Designing a minibinder for a peptidase C39-like protein

The target is a peptidase C39-like domain-containing protein from Bacillales.

Target sequence: MFQYAVPDTVPPIAQPYTMACWATVLTSMVSWRKSASYTIEDVMDLAGPKYREIYEKNTGLYPADTPELLQSIGLVAEPPMNYSSEGWLNLLQTYGPLWVTIAPDPDKPWSMHAIIITGIRSDDTVEGIYFTFIDPADGLVKEITISEMIKLFEAVAGLEQVIIQVCHFPAAGS

Starting binder sequence: GLSDKEVDYIYNDARRALLRYLLRKGLITREEFEILMGSRDLEEFARNARRIFAENPHLKDEIFRQ

Computed backbone of the complex, before any changes:
């Protein structure tokens, strides 16, 4: 049995618009990093007028626009790969909360959703590895088995392009 | 109808996965599938997709709902 949660609370926030999961997750991430409560509008202003407009018009963050957003906020992306449970634990321990992109319906890889993984635990049963995550769809903290998370995560590989799926702040250095 | 961004995303990023899904579910015909898959560029795809979605308005809901 093991259990790890990122230090300090990542504030859960419910998205105000149907295609605002990315902006909402980013706001929770920035608020955690800076130890202060930010509004989505504050963080969109930090991201820049392009991203503020995408958020306000509720048009959704497209994969091609993600790299510039990361640069503007100071997030980094992991290379596209799959992770073992130990790999996920190492990411959490090294970088803190993880902005993760999944396909909630694996039959529809084009319909992506952003969540924040904040913890991982084992209950020592055969199926017993769980992620704790914040779901901006309703602003709730939830659990999901590693098997189900991997299914939703890997479904995104059905798209034509390689998608950035794991983003976080750089490791605490100096 | 489909916005320009929705059409661009479908064409560039999701085309094969989405069209195969619609055909498998019987939501488009084989003829419609072949028209959409055979589109030579974004403009032709956009015209074809908007016509087919106008004839089948429930398709947008099926594509973009969870």
């Amino acid at each position: 049995m093991f259990q790890y949660a990122v230090p300090d609370t990542v504030p859960p926030i419910a998205q105000p618009y149907t295609m605002a999961c990315w902006a909402t997750v980013l706001t929770s991430m920035v608020s955690w990093r800076k130890s202060a409560s930010y509004t989505i509008e504050d963080v969109m202003d930090l991201a820049g007028p392009k991203y503020r407009e995408i958020y306000e018009k509720n048009t959704g963050l497209y994969p091609a626009d993600t790299p510039e957003l990361l640069q503007s906020i100071g997030l980094v992306a992991e290379p596209p790969m799959n992770y073992s449970s130990e790999g996920w634990l190492n990411l959490l321990q090294t970088y803190g909360p993880l902005w993760v992109t999944i396909a909630p319906d694996p039959d529809k890889p084009w319909s992506m959703h952003a969540i924040i993984i904040t913890g991982i635990r084992s209950d020592d049963t055969v199926e017993g590895i769980y992620f704790t995550f914040i779901d901006p769809a309703d602003g709730l903290v939830k659990e999901i088995t590693i098997s189900e998370m991997i299914k939703l995560f890997e479904a995104v590989a059905g798209l034509e392009q390689v998608i950035i799926q794991v983003c976080h702040f750089p490791a605490a250095g100096s | 109808g489909l916005s320009d961004k929705e059409v661009d995303y479908i064409y560039n990023d999701a085309r094969r996965a989405l069209l195969r899904y619609l055909l498998r579910k019987g939501l488009i015909t084989r003829e419609e599938f072949e028209i959409l898959m055979g589109s030579r560029d974004l403009e032709e795809f956009a015209r074809n997709a908007r016509r087919i979605f106008a004839e089948n308005p429930h398709l947008k809901d099926e594509i973009f709902r969870q």

All structures and mutation effects here come from computer prediction, and none has been measured.

Problem: Should we prioritize A17P+R20K when choosing which binders to make?

Solution: Yes, predicted binding rises, and this mutant becomes the current lead. In the binder's first helix, Ala17 rests against target Trp110; proline keeps that contact and adds target Pro109. Neither arginine nor lysine at position 20 touches the target steadily. The proline ring may fit this target loop well, though the mutations are not tested separately.

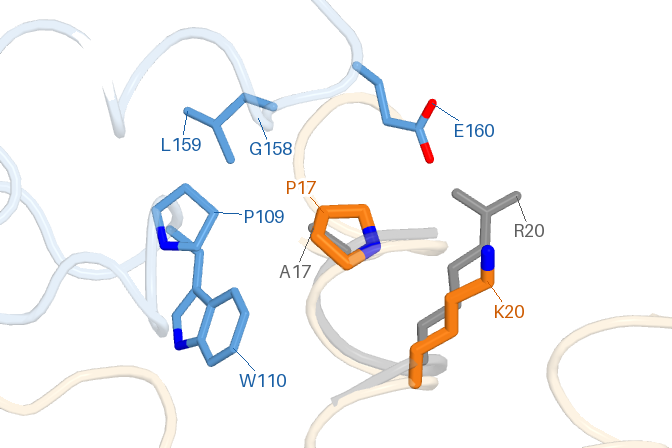
A17P+R20K near target Pro109 and Trp110, with old side chains gray, new ones orange and target residues blue. The close-ups each come from a single predicted structure, whose polar contacts are dashed; the text counts only contacts that most of the models share.

Problem: Suppose someone swaps in R15H. Would that be an upgrade for binding?

Solution: No, a large predicted downgrade, so we keep the current lead. Binder Arg15, in the first helix, only grazes target Glu160, yet the histidine mutant has no reliable placement on the target. Shorter and mostly neutral, histidine may give up an attraction to that acidic residue.

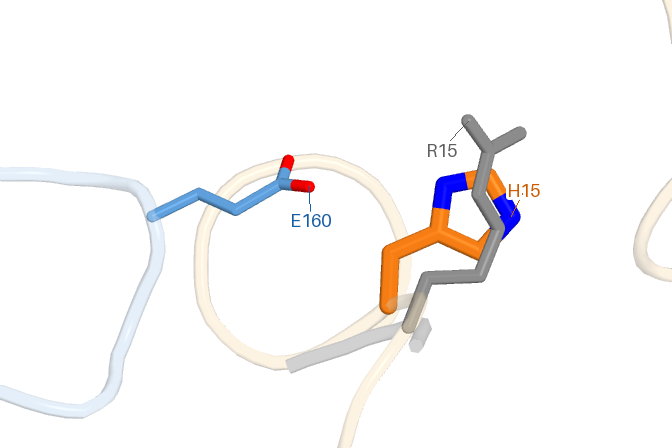
R15H beside target Glu160.

Problem: What does P17V+R65E do to predicted binding?

Solution: Decline. It is steep, no convincing complex forms, and both mutations are dropped. Valine replaces the proline lying against target Pro109 and Trp110. Binder Arg65, in the tail, sits near the like charge of target Lys108, so glutamate looks attractive on paper. We cannot apportion the blame.

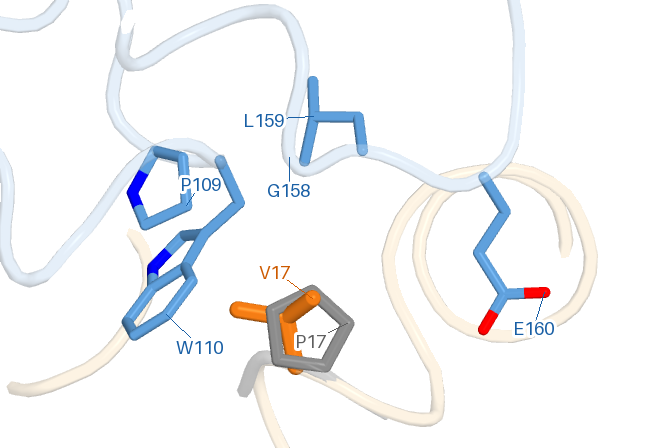
P17V near target Pro109 and Trp110.

Problem: Does A14D deserve priority?

Solution: No, set it aside; predicted binding falls sharply. Binder Ala14, in the first helix, presses against target Trp110, and the mutant finds no dependable binding position. A charged carboxylate is probably costly to bury where a methyl group meets an aromatic ring.

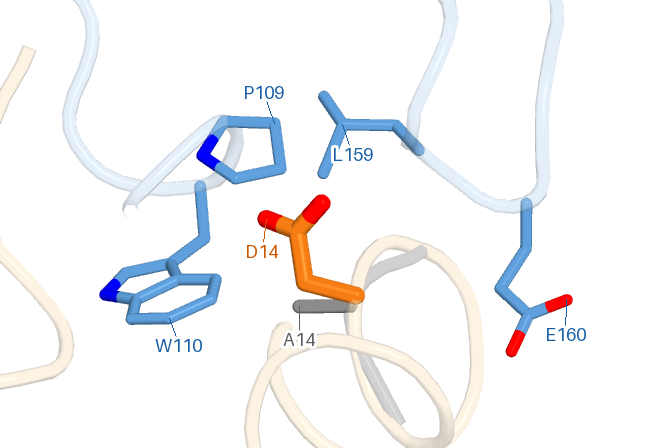
A14D overlaid on the earlier design's pose, near target Trp110 and Leu159.

Problem: Would swapping in P17W be an upgrade?

Solution: No, a severe predicted downgrade, and proline stays. Its contacts with target Pro109 and Trp110 give way to an uncertain arrangement. Tryptophan may simply be too bulky for a space that accepts alanine or proline.

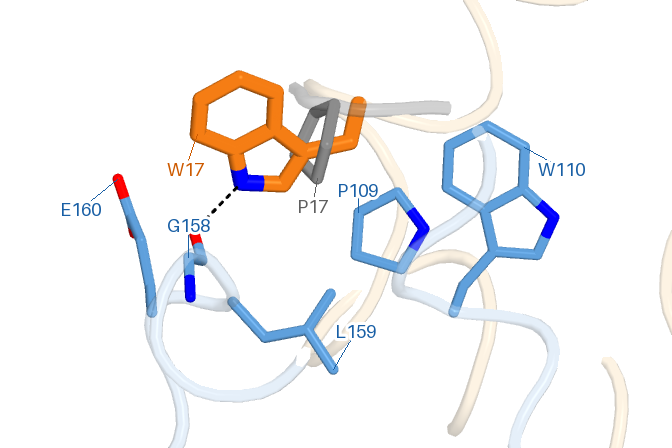
P17W near target Pro109 and Trp110.

Problem: Which word describes the expected binding consequence of Y21V?

Solution: Decline. The loss is large, so tyrosine stays. Binder Tyr21, further along the first helix, lies against target Lys108 and Trp110, whereas the valine mutant cannot be placed with confidence. A short, branched side chain probably lacks the ring's reach and flat surface.

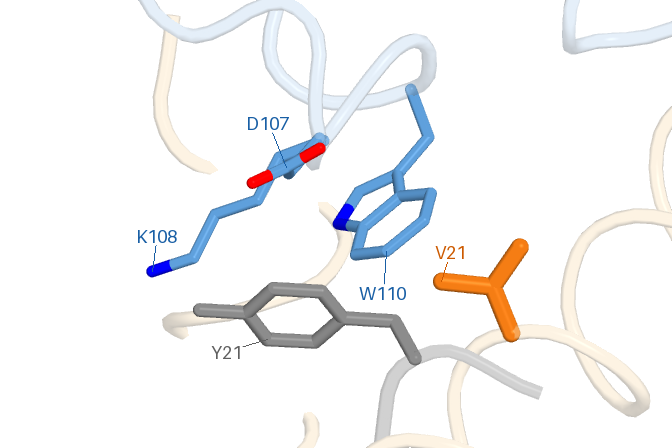
Y21V near target Lys108 and Trp110.

Problem: Should V7L+D13R move up our list of binders to make?

Solution: No, leave it off; predicted binding drops heavily, with no trustworthy complex. Both sites are in the binder's first helix. Val7 makes no lasting contact, while Asp13 shares a backbone hydrogen bond with target Glu160. Arginine at that contact is the likelier culprit, but this pair cannot establish it.

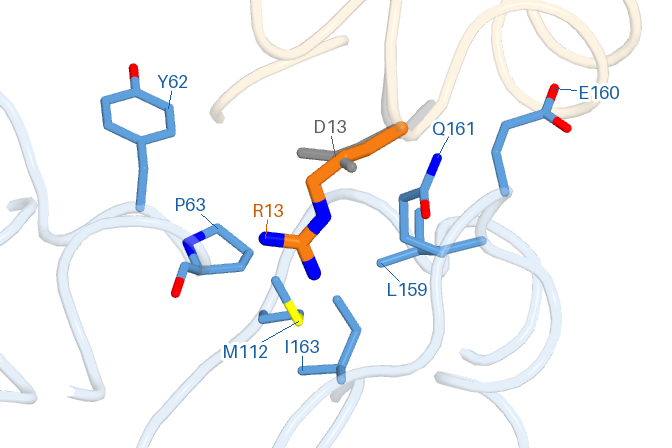
D13R overlaid on the earlier design's pose, near target Leu159, Glu160 and Gln161.

Problem: Suppose we introduce K5R+A14P. Is that an upgrade?

Solution: No, a major predicted downgrade, without a settled binding position, and neither mutation is kept. Binder Lys5 leans on target Tyr62 and forms a salt bridge with target Asp65. Arginine preserves the charge, while proline at 14 could distort the first helix where it meets target Trp110. Either might be responsible.

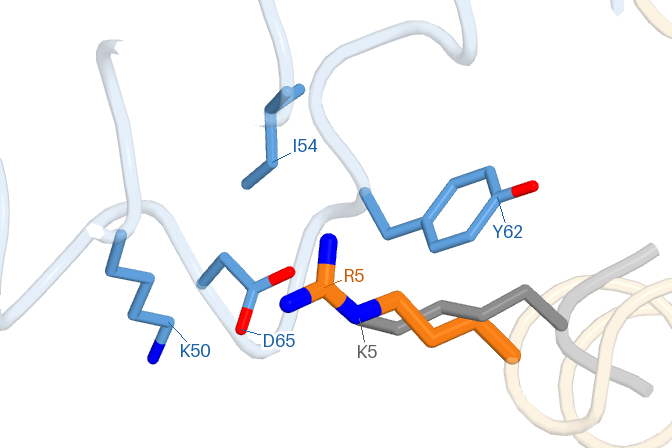
K5R near target Tyr62 and Asp65.

Problem: What effect does Q66H have on predicted binding?

Solution: None. The current lead stands. The binder's last residue, Gln66, brushes target Thr18, Ser111, Met112 and His113. Histidine settles against target Pro104 and Ser111, hydrogen bonding to the latter, and binder Arg65 gains a backbone hydrogen bond with target Lys108. Added contacts need not bring an appreciable benefit.

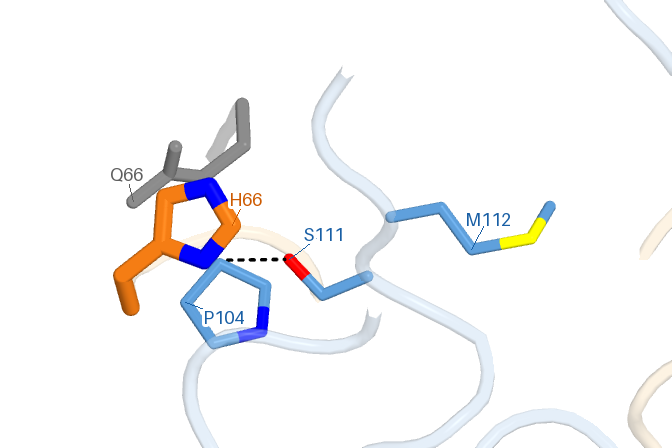
Q66H near target Pro104, Ser111 and Met112, with the old binder overlaid on the new pose.

Problem: Is Y21E worth prioritizing?

Solution: No, predicted binding falls steeply, and we discard it. The contacts of binder Tyr21 with target Lys108 and Trp110 give way to an unresolved complex. Glutamate could in principle pair with the lysine, but this result, like valine's, suggests that aromatic packing matters more.

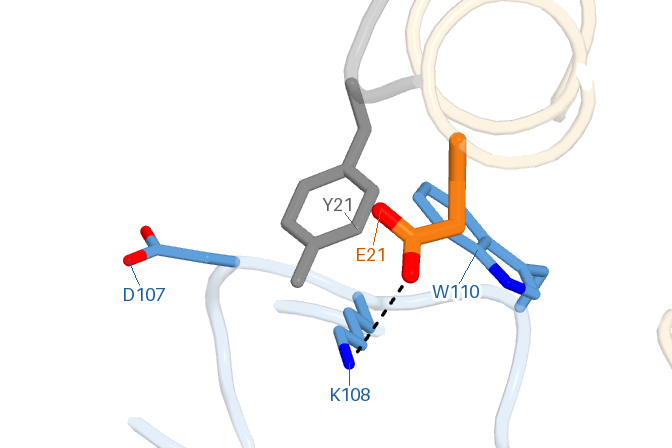
Y21E near target Asp107, Lys108 and Trp110.

Problem: If someone swaps in L18Y, is that an upgrade?

Solution: Yes, a predicted upgrade, and it becomes the current lead. Leucine and tyrosine at this first-helix position both contact target Trp110. Elsewhere, binder Glu62 gains a backbone hydrogen bond with that tryptophan, and binder Phe64 meets target Tyr62. The benefit may therefore be indirect.

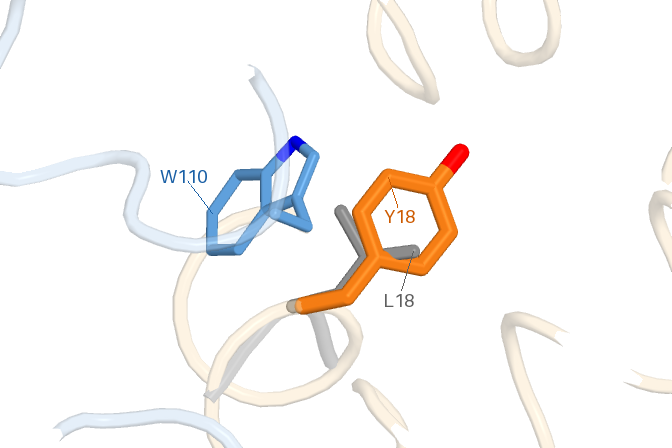
L18Y beside target Trp110.

Problem: What verdict sums up the predicted effect of R15Y?

Solution: Decline. Arginine stays. In the current lead, binder Arg15 makes a backbone hydrogen bond with target Glu160; tyrosine merely rests against it. Losing that bond and the positive charge plausibly outweighs the contact that binder Ala14 picks up with target Trp110.

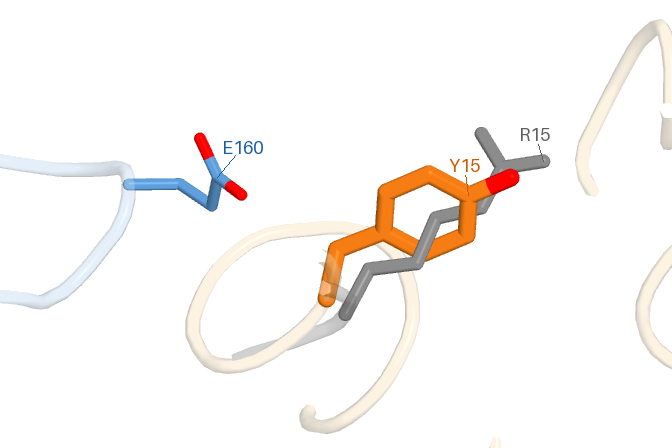
R15Y beside target Glu160.

Problem: Should we give D13I priority?

Solution: Yes, predicted binding rises, making this the current lead. Like binder Asp13, isoleucine touches target Gln161 and bonds backbone to backbone with target Glu160, but it also reaches target Leu159. Binder Tyr9 and Ala14 gain contacts with target Met112 and Trp110, respectively. A branched hydrocarbon probably suits the leucine, and removing a negative charge near the glutamate may help.

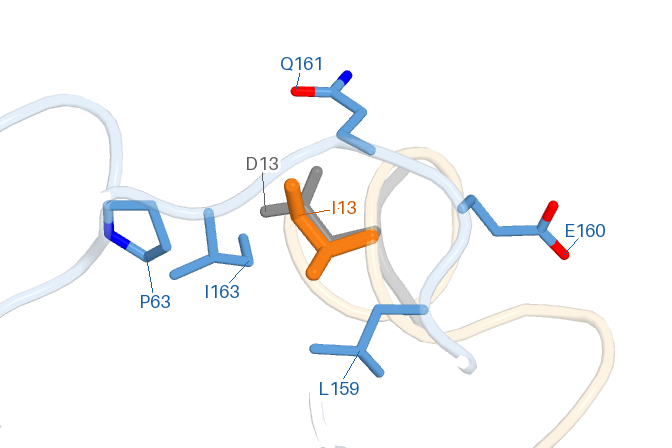
D13I near target Leu159, Glu160 and Gln161.

Problem: Would E6K upgrade binding?

Solution: No, the prediction is more of a wash, so glutamate stays. Either residue, early in the first helix, only skims target Tyr62. Changes elsewhere may cancel: binder Pro17 and Gln66 gain contacts with target Glu160 and Trp22, while binder Ala14 and Glu62 lose theirs with target Trp110, and Glu62 loses its salt bridge to target Lys108.

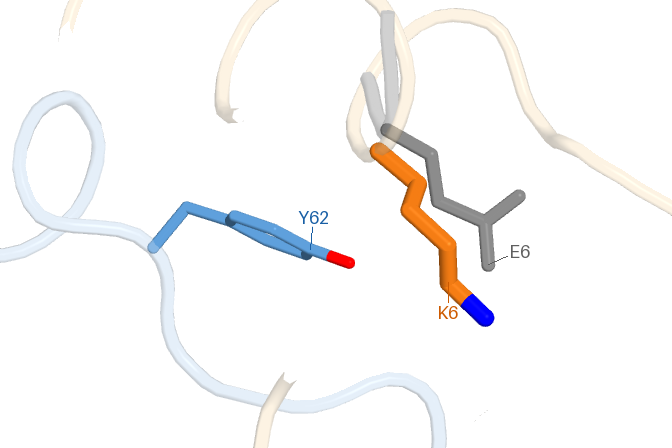
E6K beside target Tyr62.

Problem: How would you describe the predicted consequence of Y18A?

Solution: Improvement. This mutant becomes the current lead. Alanine still touches target Trp110, but the binder shifts. Its fourth helix gains backbone hydrogen bonds from Glu62 to target Lys108 and from Ile63 to target Trp110, which Ile63 also nestles against. Binder Lys5 loses its salt bridge to target Asp65, and binder Tyr9 leaves target Pro63 and Met112. Since tyrosine beats leucine and alanine beats tyrosine, overall seating seems a better explanation than size alone.

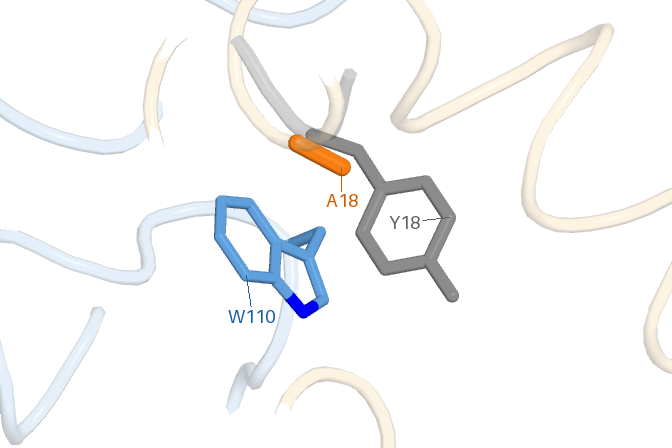
Y18A beside target Trp110.

Problem: Starting from this current lead, should we prioritize R15H?

Solution: No, predicted binding falls, and arginine stays. Both residues lie against target Glu160, so the contacts alone do not explain the loss. It is milder than before, but every replacement tried here is consistent with a preference for positive charge.

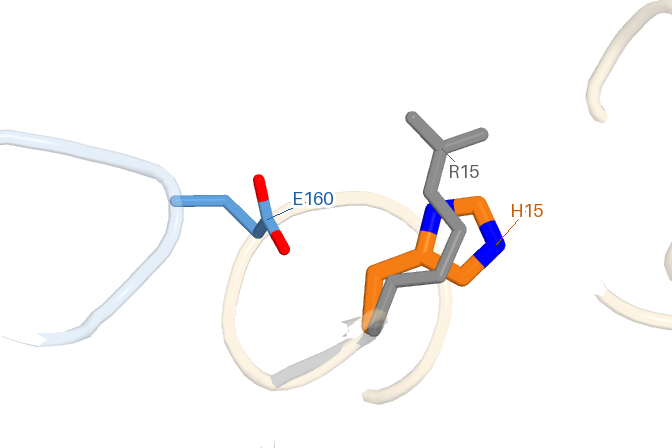
R15H next to target Glu160.

Problem: Suppose someone swaps in A14H. Would that be an upgrade?

Solution: No, a large predicted downgrade, and we keep alanine. Binder Ala14 tucks against target Trp110, while the histidine mutant yields no credible complex. Taken with aspartate, this suggests a tight spot that tolerates little bulk or polarity.

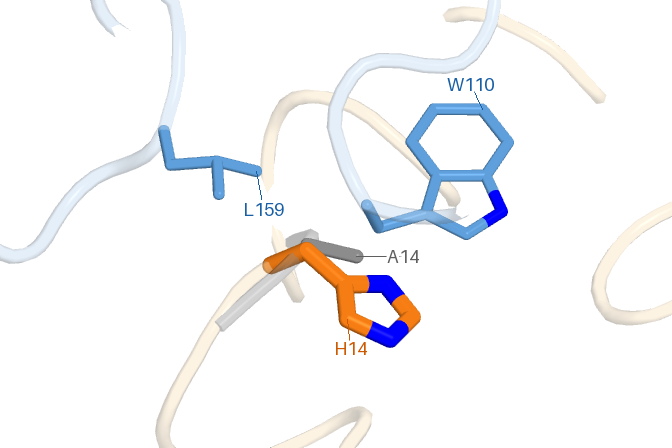
A14H near target Trp110 and Leu159.

The best design overall carries D13I+A17P+L18A+R20K. It is predicted to bind far better than the starting binder, with a confidently modelled interface.

Final binder sequence: GLSDKEVDYIYNIARRPALKYLLRKGLITREEFEILMGSRDLEEFARNARRIFAENPHLKDEIFRQ

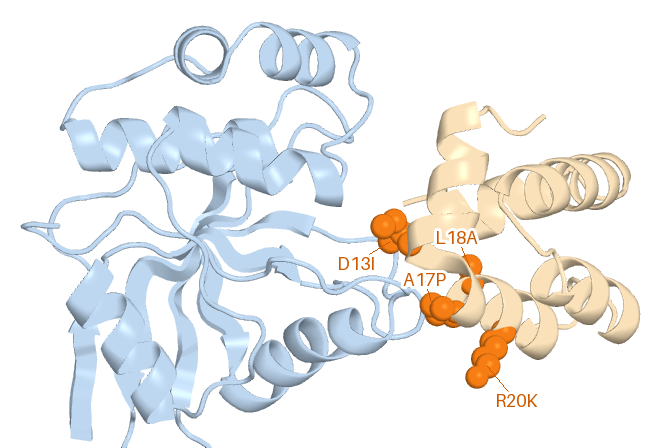
The whole final complex, with the target pale blue, the binder pale orange and side chains that differ from the start as orange spheres.

So what does this target want? The predictions favor a binder that surrounds target Trp110, with small alanines at 14 and 18, a compact proline at 17 that also meets target Pro109, and an aromatic Tyr21 that reaches target Lys108. Along the target's Glu160 loop, they favor hydrophobic isoleucine at binder position 13 and positively charged arginine at 15. Binder Lys5 and Tyr9 rest on target Tyr62, while binder Glu62 and Ile63 make backbone hydrogen bonds with the tryptophan's loop, though no mutant isolates these roles.

The predictions argue against charge or bulk at 14, tryptophan at 17, histidine or tyrosine at 15, and losing the ring at 21. They are largely indifferent to the mutations tried at 6 and 66.